# Designing a minibinder against phosphoribosylglycinamide formyltransferase 1

The target is phosphoribosylglycinamide formyltransferase 1.

Target sequence: MHIVSPKFLDRFQDIVINLHPAMPDKFDGINAIKRAYDAFQTGEIESTGVMVHLVTPEVDQGRVLKVKEVPIKKEDELADLENRMHETEHILLVKAVRDFVNDL

Starting binder sequence: MPSPFIAISIYAGLDPPIRNELVEILIEAAEKKLGKKFNKEEREELEALLYKSMEKFAKEKKQ

This is the structural model for those sequences.
Amino acid sequence: MHIVSPKFLDRFQDIVINLHPAMPDKFDGINAIKRAYDAFQTGEIESTGVMVHLVTPEVDQGRVLKVKEVPIKKEDELADLENRMHETEHILLVKAVRDFVNDL
Amino acid sequence: MPSPFIAISIYAGLDPPIRNELVEILIEAAEKKLGKKFNKEEREELEALLYKSMEKFAKEKKQ
Repeated sequence: MHIVSPKFLDRFQDIVINLHPAMPDKFDGINAIKRAYDAFQTGEIESTGVMVHLVTPEVDQGRVLKVKEVPIKKEDELADLENRMHETEHILLVKAVRDFVNDL
Repeated sequence: MPSPFIAISIYAGLDPPIRNELVEILIEAAEKKLGKKFNKEEREELEALLYKSMEKFAKEKKQ
């Protein structure tokens, strides 16, 4: 089993693909969806988004792989936005991973 | 040489079917890159490692 040797397994830890439920450079940290919702209520923003990016030992902030803007609606409750974001997150993450590995 | 294999971190809230879909994509990509089809035992071992990696990173992100 040359593929799953201890040396081979260590290589799986070199590259991480991460999803952040906000646009680049926005709402860093936890509760990004709620913080965007609250910012919309005060008129600070009109929409939010989902970003998928790399995290590697060599690049602390990582490269952006995919971004998708997500509208916030006046009639939204927080749960409405959360559901819309989670649906977008699933689609975007799968697409980003597929494209990334196909380009290797 | 850079490895074609990656550990994928999935943000909290993703369902197991989504993780399963990602694991399948990664295994198929690895088979293509190596020019090799994994047998059943190799596939199960790699799947277990990928699931473990995803869960470990997701736990760390929550903290």

Every structure and outcome here is a computed prediction, not a measurement.

## Step 1

What happens on changing binder Ile8 to Phe, Leu22 to Glu and Phe38 to His?

Prediction: The variant underperforms in silico, so the starting design remains the current lead. Neither sequence can be placed reliably on the target, leaving no contacts to explain the difference.

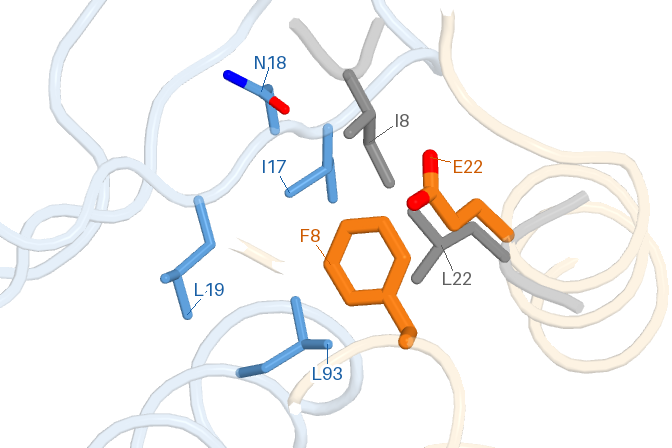
Ile8 to Phe and Leu22 to Glu near target Ile17, Asn18, Leu19 and Leu93, with old side chains in gray, new ones in orange and target residues in blue. The close-ups each come from a single predicted structure, whose polar contacts are dashed; the text goes by what most predictions agree on, which may be fewer bonds.

## Step 2

Does changing Phe5 to Leu, in the binder's strand, make a difference?

Prediction: Predicted affinity is essentially unchanged, and the replacement is not kept. With either an aromatic ring or a smaller aliphatic side chain here, the binding mode is uncertain.

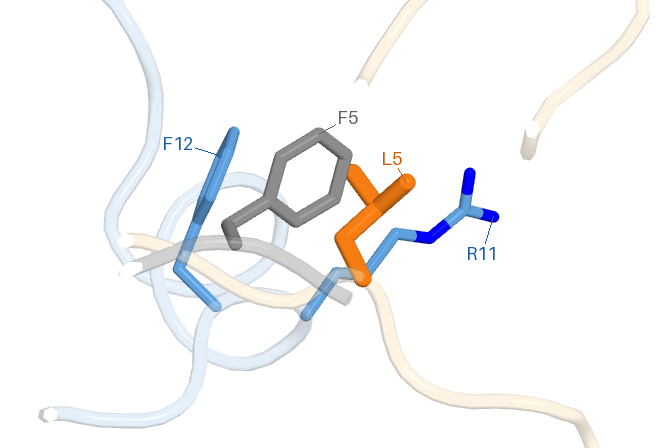
Phe5 to Leu beside target Arg11 and Phe12.

## Step 3

What about binder Ile6 to Val, Ser9 to Gln and Lys36 to Arg?

Prediction: The computed effect is neutral, and the current lead stays. One strand side chain shrinks, another lengthens and the loop keeps its positive charge, but no dependable complex emerges.

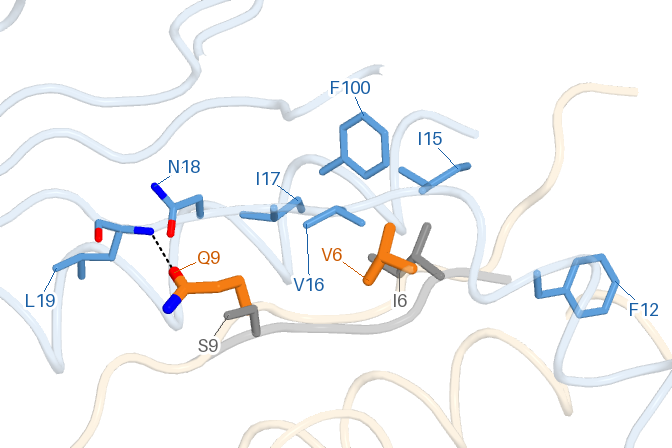
Ile6 to Val and Ser9 to Gln near target Ile15, Ile17, Asn18 and Phe100.

## Step 4

How does the binder fare with Ile18 to Val, Phe38 to Met and Lys61 to Phe?

Prediction: It roughly matches the current lead in silico. From the binder's two helices, Val18 rests against target His90 and Phe61 against target Val55, while Met38 finds no lasting partner. These contacts bring no clear advantage, and the replacements are dropped.

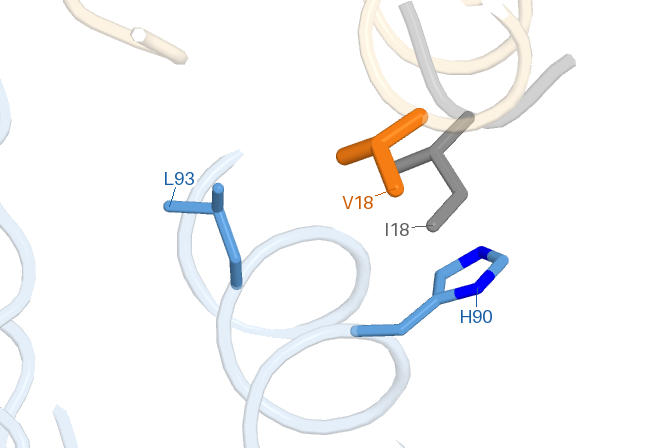
Ile18 to Val beside target His90 and Leu93.

## Step 5

What follows from binder Phe5 to Trp, Glu21 to Trp and Ser53 to Lys?

Prediction: The combination is expected to reduce affinity and is discarded. It adds bulky rings to the strand and first helix and a positive charge to the second helix, but without a trustworthy arrangement the cause is unclear.

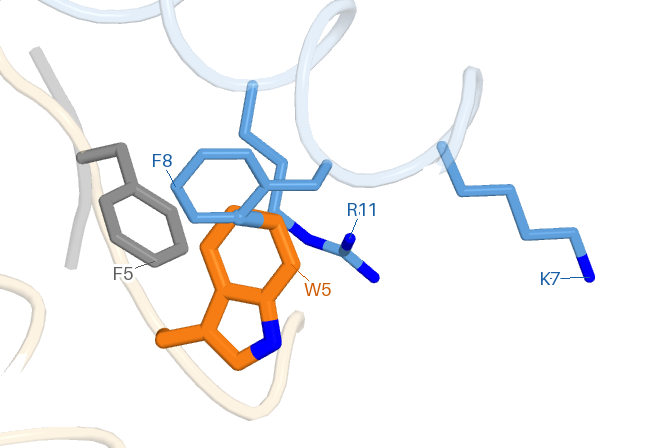
Phe5 to Trp near target Lys7, Phe8 and Arg11.

## Step 6

What is the effect of binder Tyr11 to Phe, Leu50 to Lys and Phe57 to Met?

Prediction: The predicted effect is negative, so the current lead stands. A loop loses a hydroxyl and the second helix trades a hydrophobic residue for a charged one, but the placement is too uncertain to say what matters.

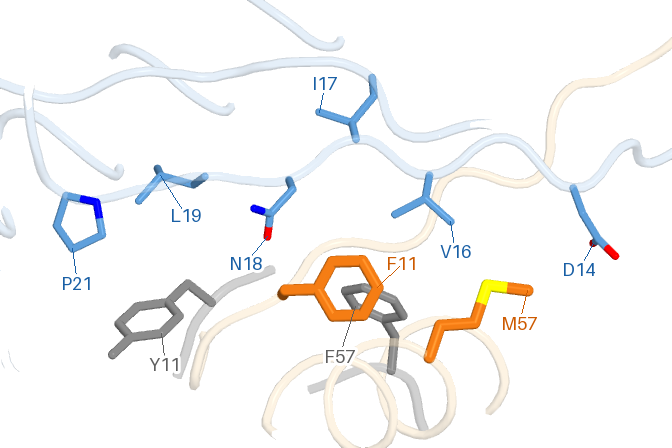
Tyr11 to Phe and Phe57 to Met near target Val16, Asn18, Leu19 and Pro21.

## Step 7

Do binder Met1 to Arg, Ile6 to Tyr and Leu49 to Ile alter the picture?

Prediction: Expected affinity stays about level, and none is retained. With these replacements at the N-terminus, in the strand and in the second helix, the binder still lacks a well-defined position.

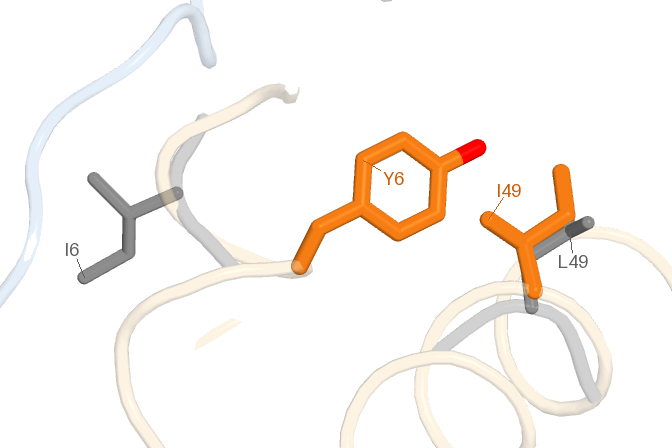
Ile6 to Tyr and Leu49 to Ile, with no target residue close enough to draw.

## Step 8

What does Lys32 to Arg do in the binder's first helix?

Prediction: It is computed to be neutral and is left behind. Both side chains are long and positively charged, and neither gives a reliable binding mode.

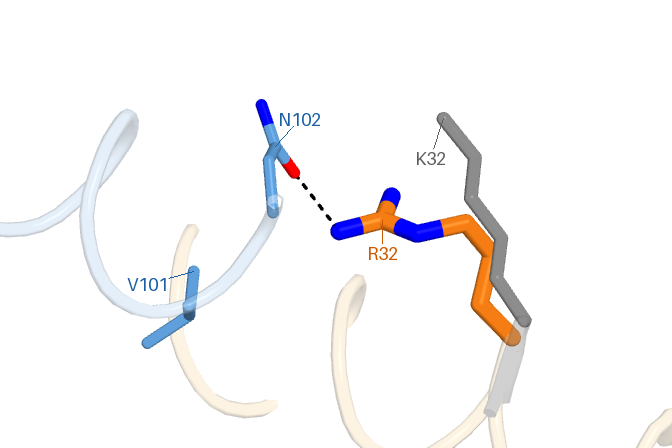
Lys32 to Arg near target Val101 and Asn102.

## Step 9

And Glu41 to Ala, in the binder's second helix?

Prediction: There is no appreciable change in predicted affinity, so the starting design is still the current lead. An acidic side chain gives way to a methyl group, which only grazes target Ile3.

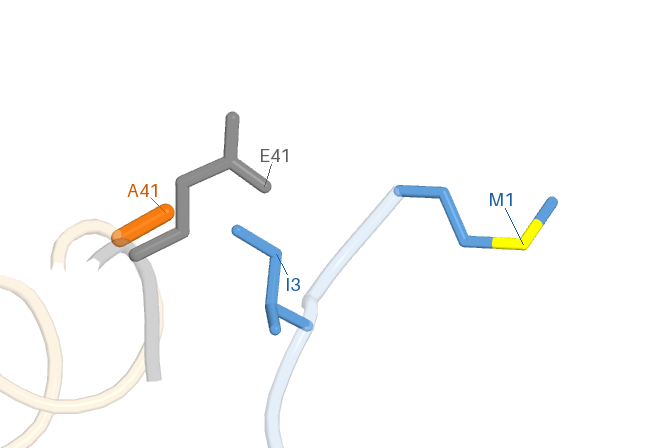
Glu41 to Ala near target Met1 and Ile3.

## Step 10

What comes of combining binder Phe5 to Leu, Ala7 to Leu and Tyr11 to Pro?

Prediction: Predicted affinity is far higher, and this becomes the current lead. The previously unsettled binder now pairs its strand with a target strand. Binder Leu5 forms backbone hydrogen bonds with target Arg11 and Gln13, and binder Leu7 with target Gln13 and Ile15. Both leucines press against target Phe12, and Leu5 also meets target Phe8 and Arg11. In the binder's loop, Pro11 sits against target Asn18.

Strand pairing backed by hydrophobic packing plausibly explains the gain. Leu5 alone is neutral in step 2, so at least one of its companions appears necessary.

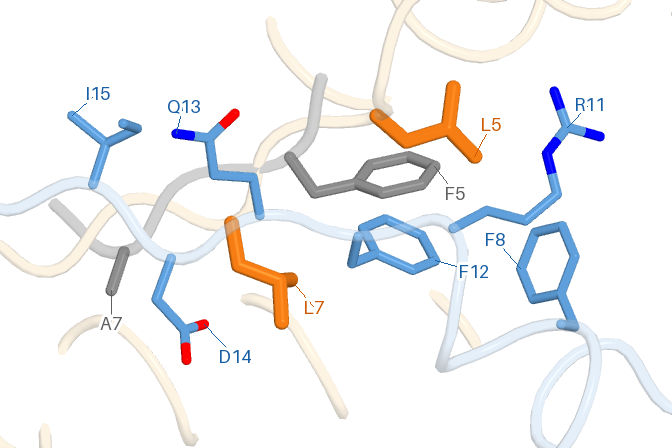
Phe5 to Leu and Ala7 to Leu with target Phe8, Arg11, Phe12, Gln13 and Ile15.

## Step 11

How does Glu45 to His, in the binder's second helix, compare?

Prediction: The replacement is computed to be unfavorable, so Glu45 stays. The glutamate lies against target His2 and hydrogen-bonds to it and to the backbone of target Ile3 and Val4. Histidine merely leans on Val4, and binder Leu5 also loses its hold on target Arg11. A carboxylate can accept several hydrogen bonds at once, which probably suits the target's N-terminal segment better.

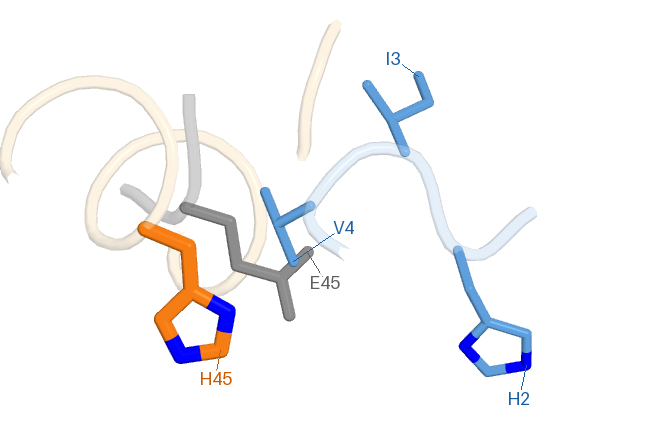
Glu45 to His beside target His2, Ile3 and Val4.

## Step 12

What happens with binder Ser3 to Tyr, Ala29 to Met and Ala30 to Met?

Prediction: The variant outperforms the current lead in silico and takes its place. Where Ser3 only brushes the target, Tyr3 contacts target Phe12 and forms backbone hydrogen bonds with target Arg11 and Gln13. The strand pairing slides by two residues, so binder Leu5 now bonds with target Gln13 and Ile15.

In the first helix, Met29 keeps alanine's contact with target Val101, while Met30 reaches target Phe8 and Phe12, which Ala30 does not. Fuller coverage of these rings may help, though no replacement is tested alone.

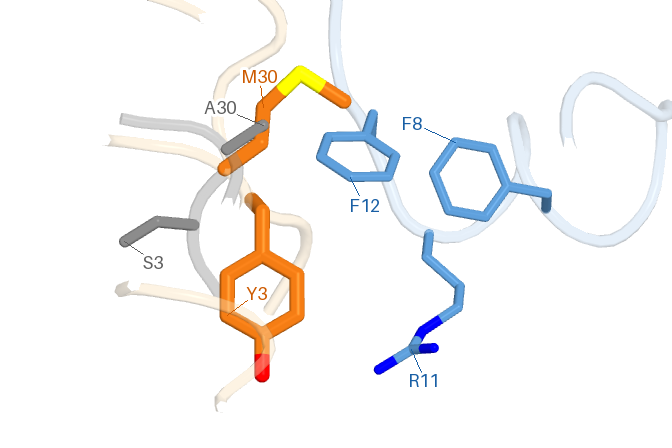
Ser3 to Tyr and Ala30 to Met with target Phe8, Arg11 and Phe12.

## Step 13

Where do binder Tyr3 to Asn, Leu26 to Ile and Glu45 to Ala take the design?

Prediction: The predicted effect is strongly negative, and all three are dropped. Asn3 loses tyrosine's backbone bonds and its contact with target Phe12. Ala45 touches target Val4 but cannot reproduce glutamate's hydrogen bonds. The binder shifts, and although Ile26 settles against target Val97, this apparently cannot offset the loosening of two anchors.

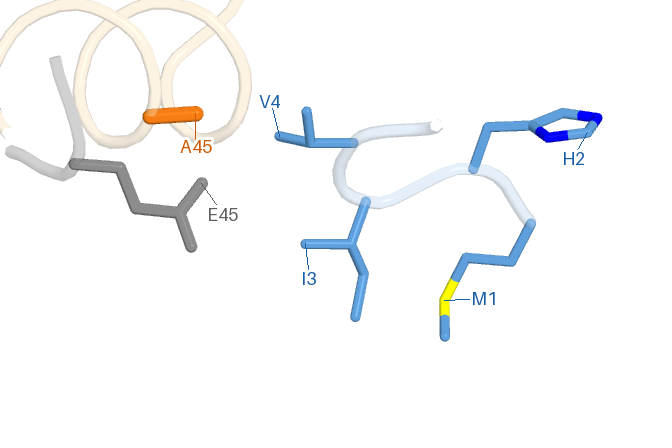
Glu45 to Ala near target Met1, His2, Ile3 and Val4.

## Step 14

What about binder Leu5 to Arg, Leu22 to Phe and Glu45 to Tyr?

Prediction: Predicted affinity is much lower, and the current lead is retained. The variant no longer docks convincingly, so only the old contacts offer clues. Arginine puts a charge where Leu5 meets target Phe12, phenylalanine may crowd Leu22's place against target Leu93, Val94 and Val97, and tyrosine removes the hydrogen-bonding carboxylate. Any of these could contribute.

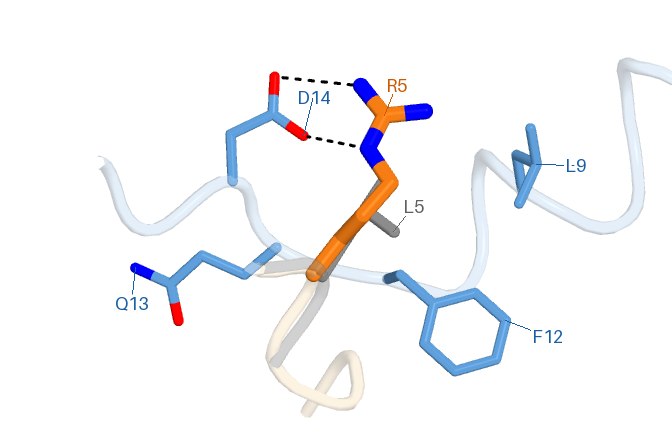
Leu5 to Arg near target Leu9, Phe12, Gln13 and Asp14.

## Step 15

Does Glu42 to Val, in the binder's second helix, make a difference?

Prediction: This replacement is expected to enhance affinity and joins the current lead. Glutamate lies against target Ile3, whereas valine meets target Phe8, a ring that likely prefers a nonpolar neighbor. The effect may be partly indirect: among other shifts, binder Ile8 gains contact with target Ile17, while binder Glu21 loses its salt bridge to target Arg98.

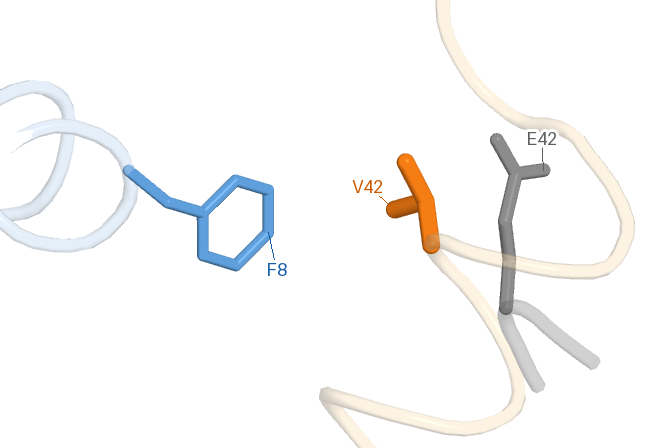
Glu42 to Val beside target Phe8.

## Step 16

How does the binder respond to Ile6 to Val, Ala12 to Glu and Asp15 to Pro?

Prediction: The set is computed to be favorable and is carried forward. Val6 preserves isoleucine's contacts with target Ile17 and Phe100, and binder position 12 has no stable partner either way. Pro15 nestles against target His90, which aspartate hardly reaches, and may also stiffen the loop. Binder Glu21 regains its salt bridge, and binder Lys33 hydrogen-bonds to the backbone of target Leu104. The three contributions cannot be separated.

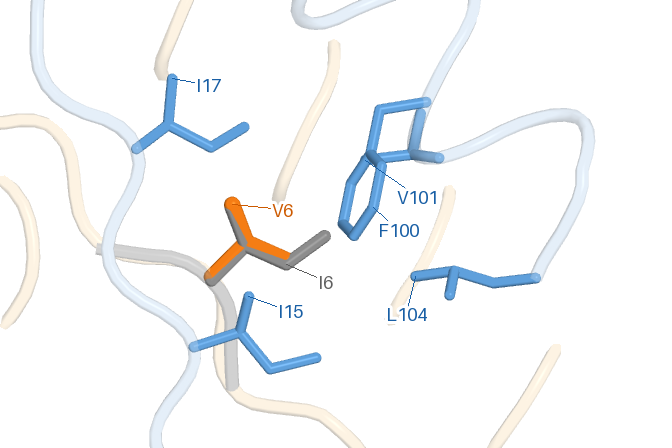
Ile6 to Val near target Ile15, Ile17, Phe100, Val101 and Leu104.

## Step 17

What follows from binder Pro4 to Phe, Ser9 to Asn and Leu26 to Ile?

Prediction: The variant underperforms by a wide margin in silico and is set aside. Phe4 touches more of the target than proline does, and Asn9 keeps serine's hydrogen bonds, so their own contacts do not explain the drop. Ile26, however, loses target Val97, binder Val6 loses target Phe100, and binder Tyr3 loses its backbone bond to target Arg11. Since Ile26 does reach Val97 in step 13, the combination may be disturbing the overall fit.

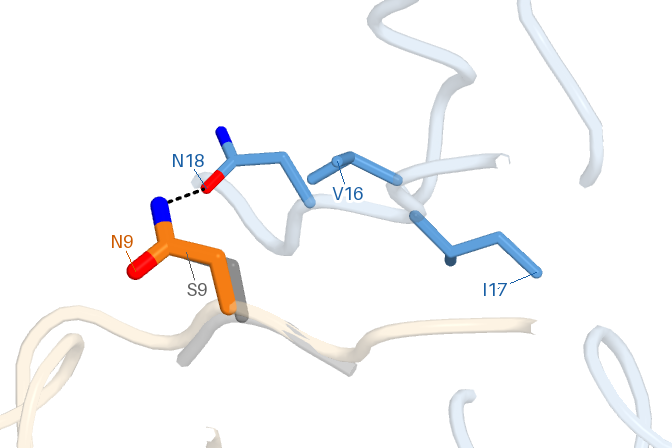
Ser9 to Asn beside target Val16, Ile17 and Asn18.

## Step 18

What is the effect of binder Tyr3 to Leu, Glu21 to Met and Ile25 to Ala?

Prediction: Together they are expected to reduce affinity sharply, so the current lead stays. Leu3 retains the backbone bonds and the contact with target Phe12, and Met21 still touches target Val94. But target Arg98 loses both its salt bridge with Glu21 and its packing against Ile25, a plausible source of the decline. Binder Lys61 also loses a hydrogen bond to the backbone of target Leu19.

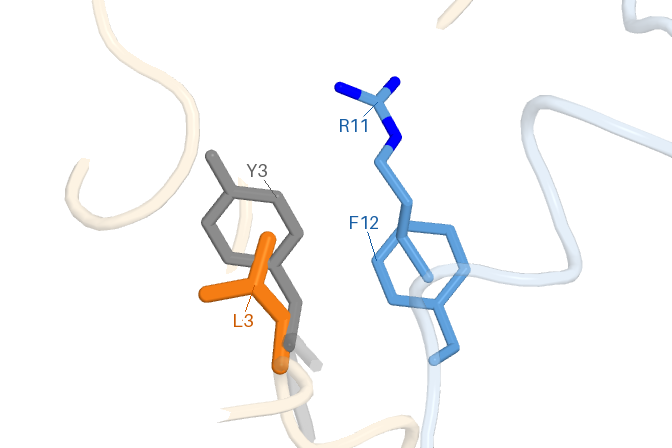
Tyr3 to Leu beside target Arg11 and Phe12.

## What does this target want from a binder?

The best design overall comes from step 16 and includes the replacements from steps 10, 12 and 15. It far outperforms the start in silico, with a confidently modelled interface.

Final binder sequence: MPYPLVLISIPEGLPPPIRNELVEILIEMMEKKLGKKFNKEVREELEALLYKSMEKFAKEKKQ

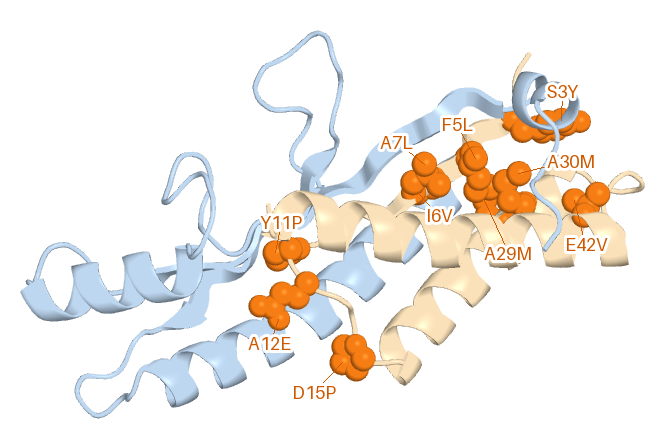
The whole final complex, with the target pale blue, the binder pale orange and side chains that differ from the start as orange spheres.

The predictions favor a binder strand whose positions 3, 5, 7 and 9 pair with the target's backbone from Arg11 to Leu19. Around it they favor hydrophobic side chains: binder Tyr3, Leu5 and Met30 on target Phe12, binder Val42 on target Phe8, and binder Ile8, Leu22 and Leu26 on the target helix bearing Leu93 and Val97. Prolines at binder loop positions 11 and 15 also fit, though each arrives with other replacements.

Among polar contacts, the predictions favor an acid at binder position 21 facing target Arg98, with binder Ile25 alongside. Glutamate is also preferred at binder position 45, although its hydrogen bonds are absent from the final model. Changes to avoid include removing these acids, putting charges at binder positions 5 or 22, and shrinking binder positions 3 or 25. Of these warnings, only the one for Glu45 rests on an isolated replacement.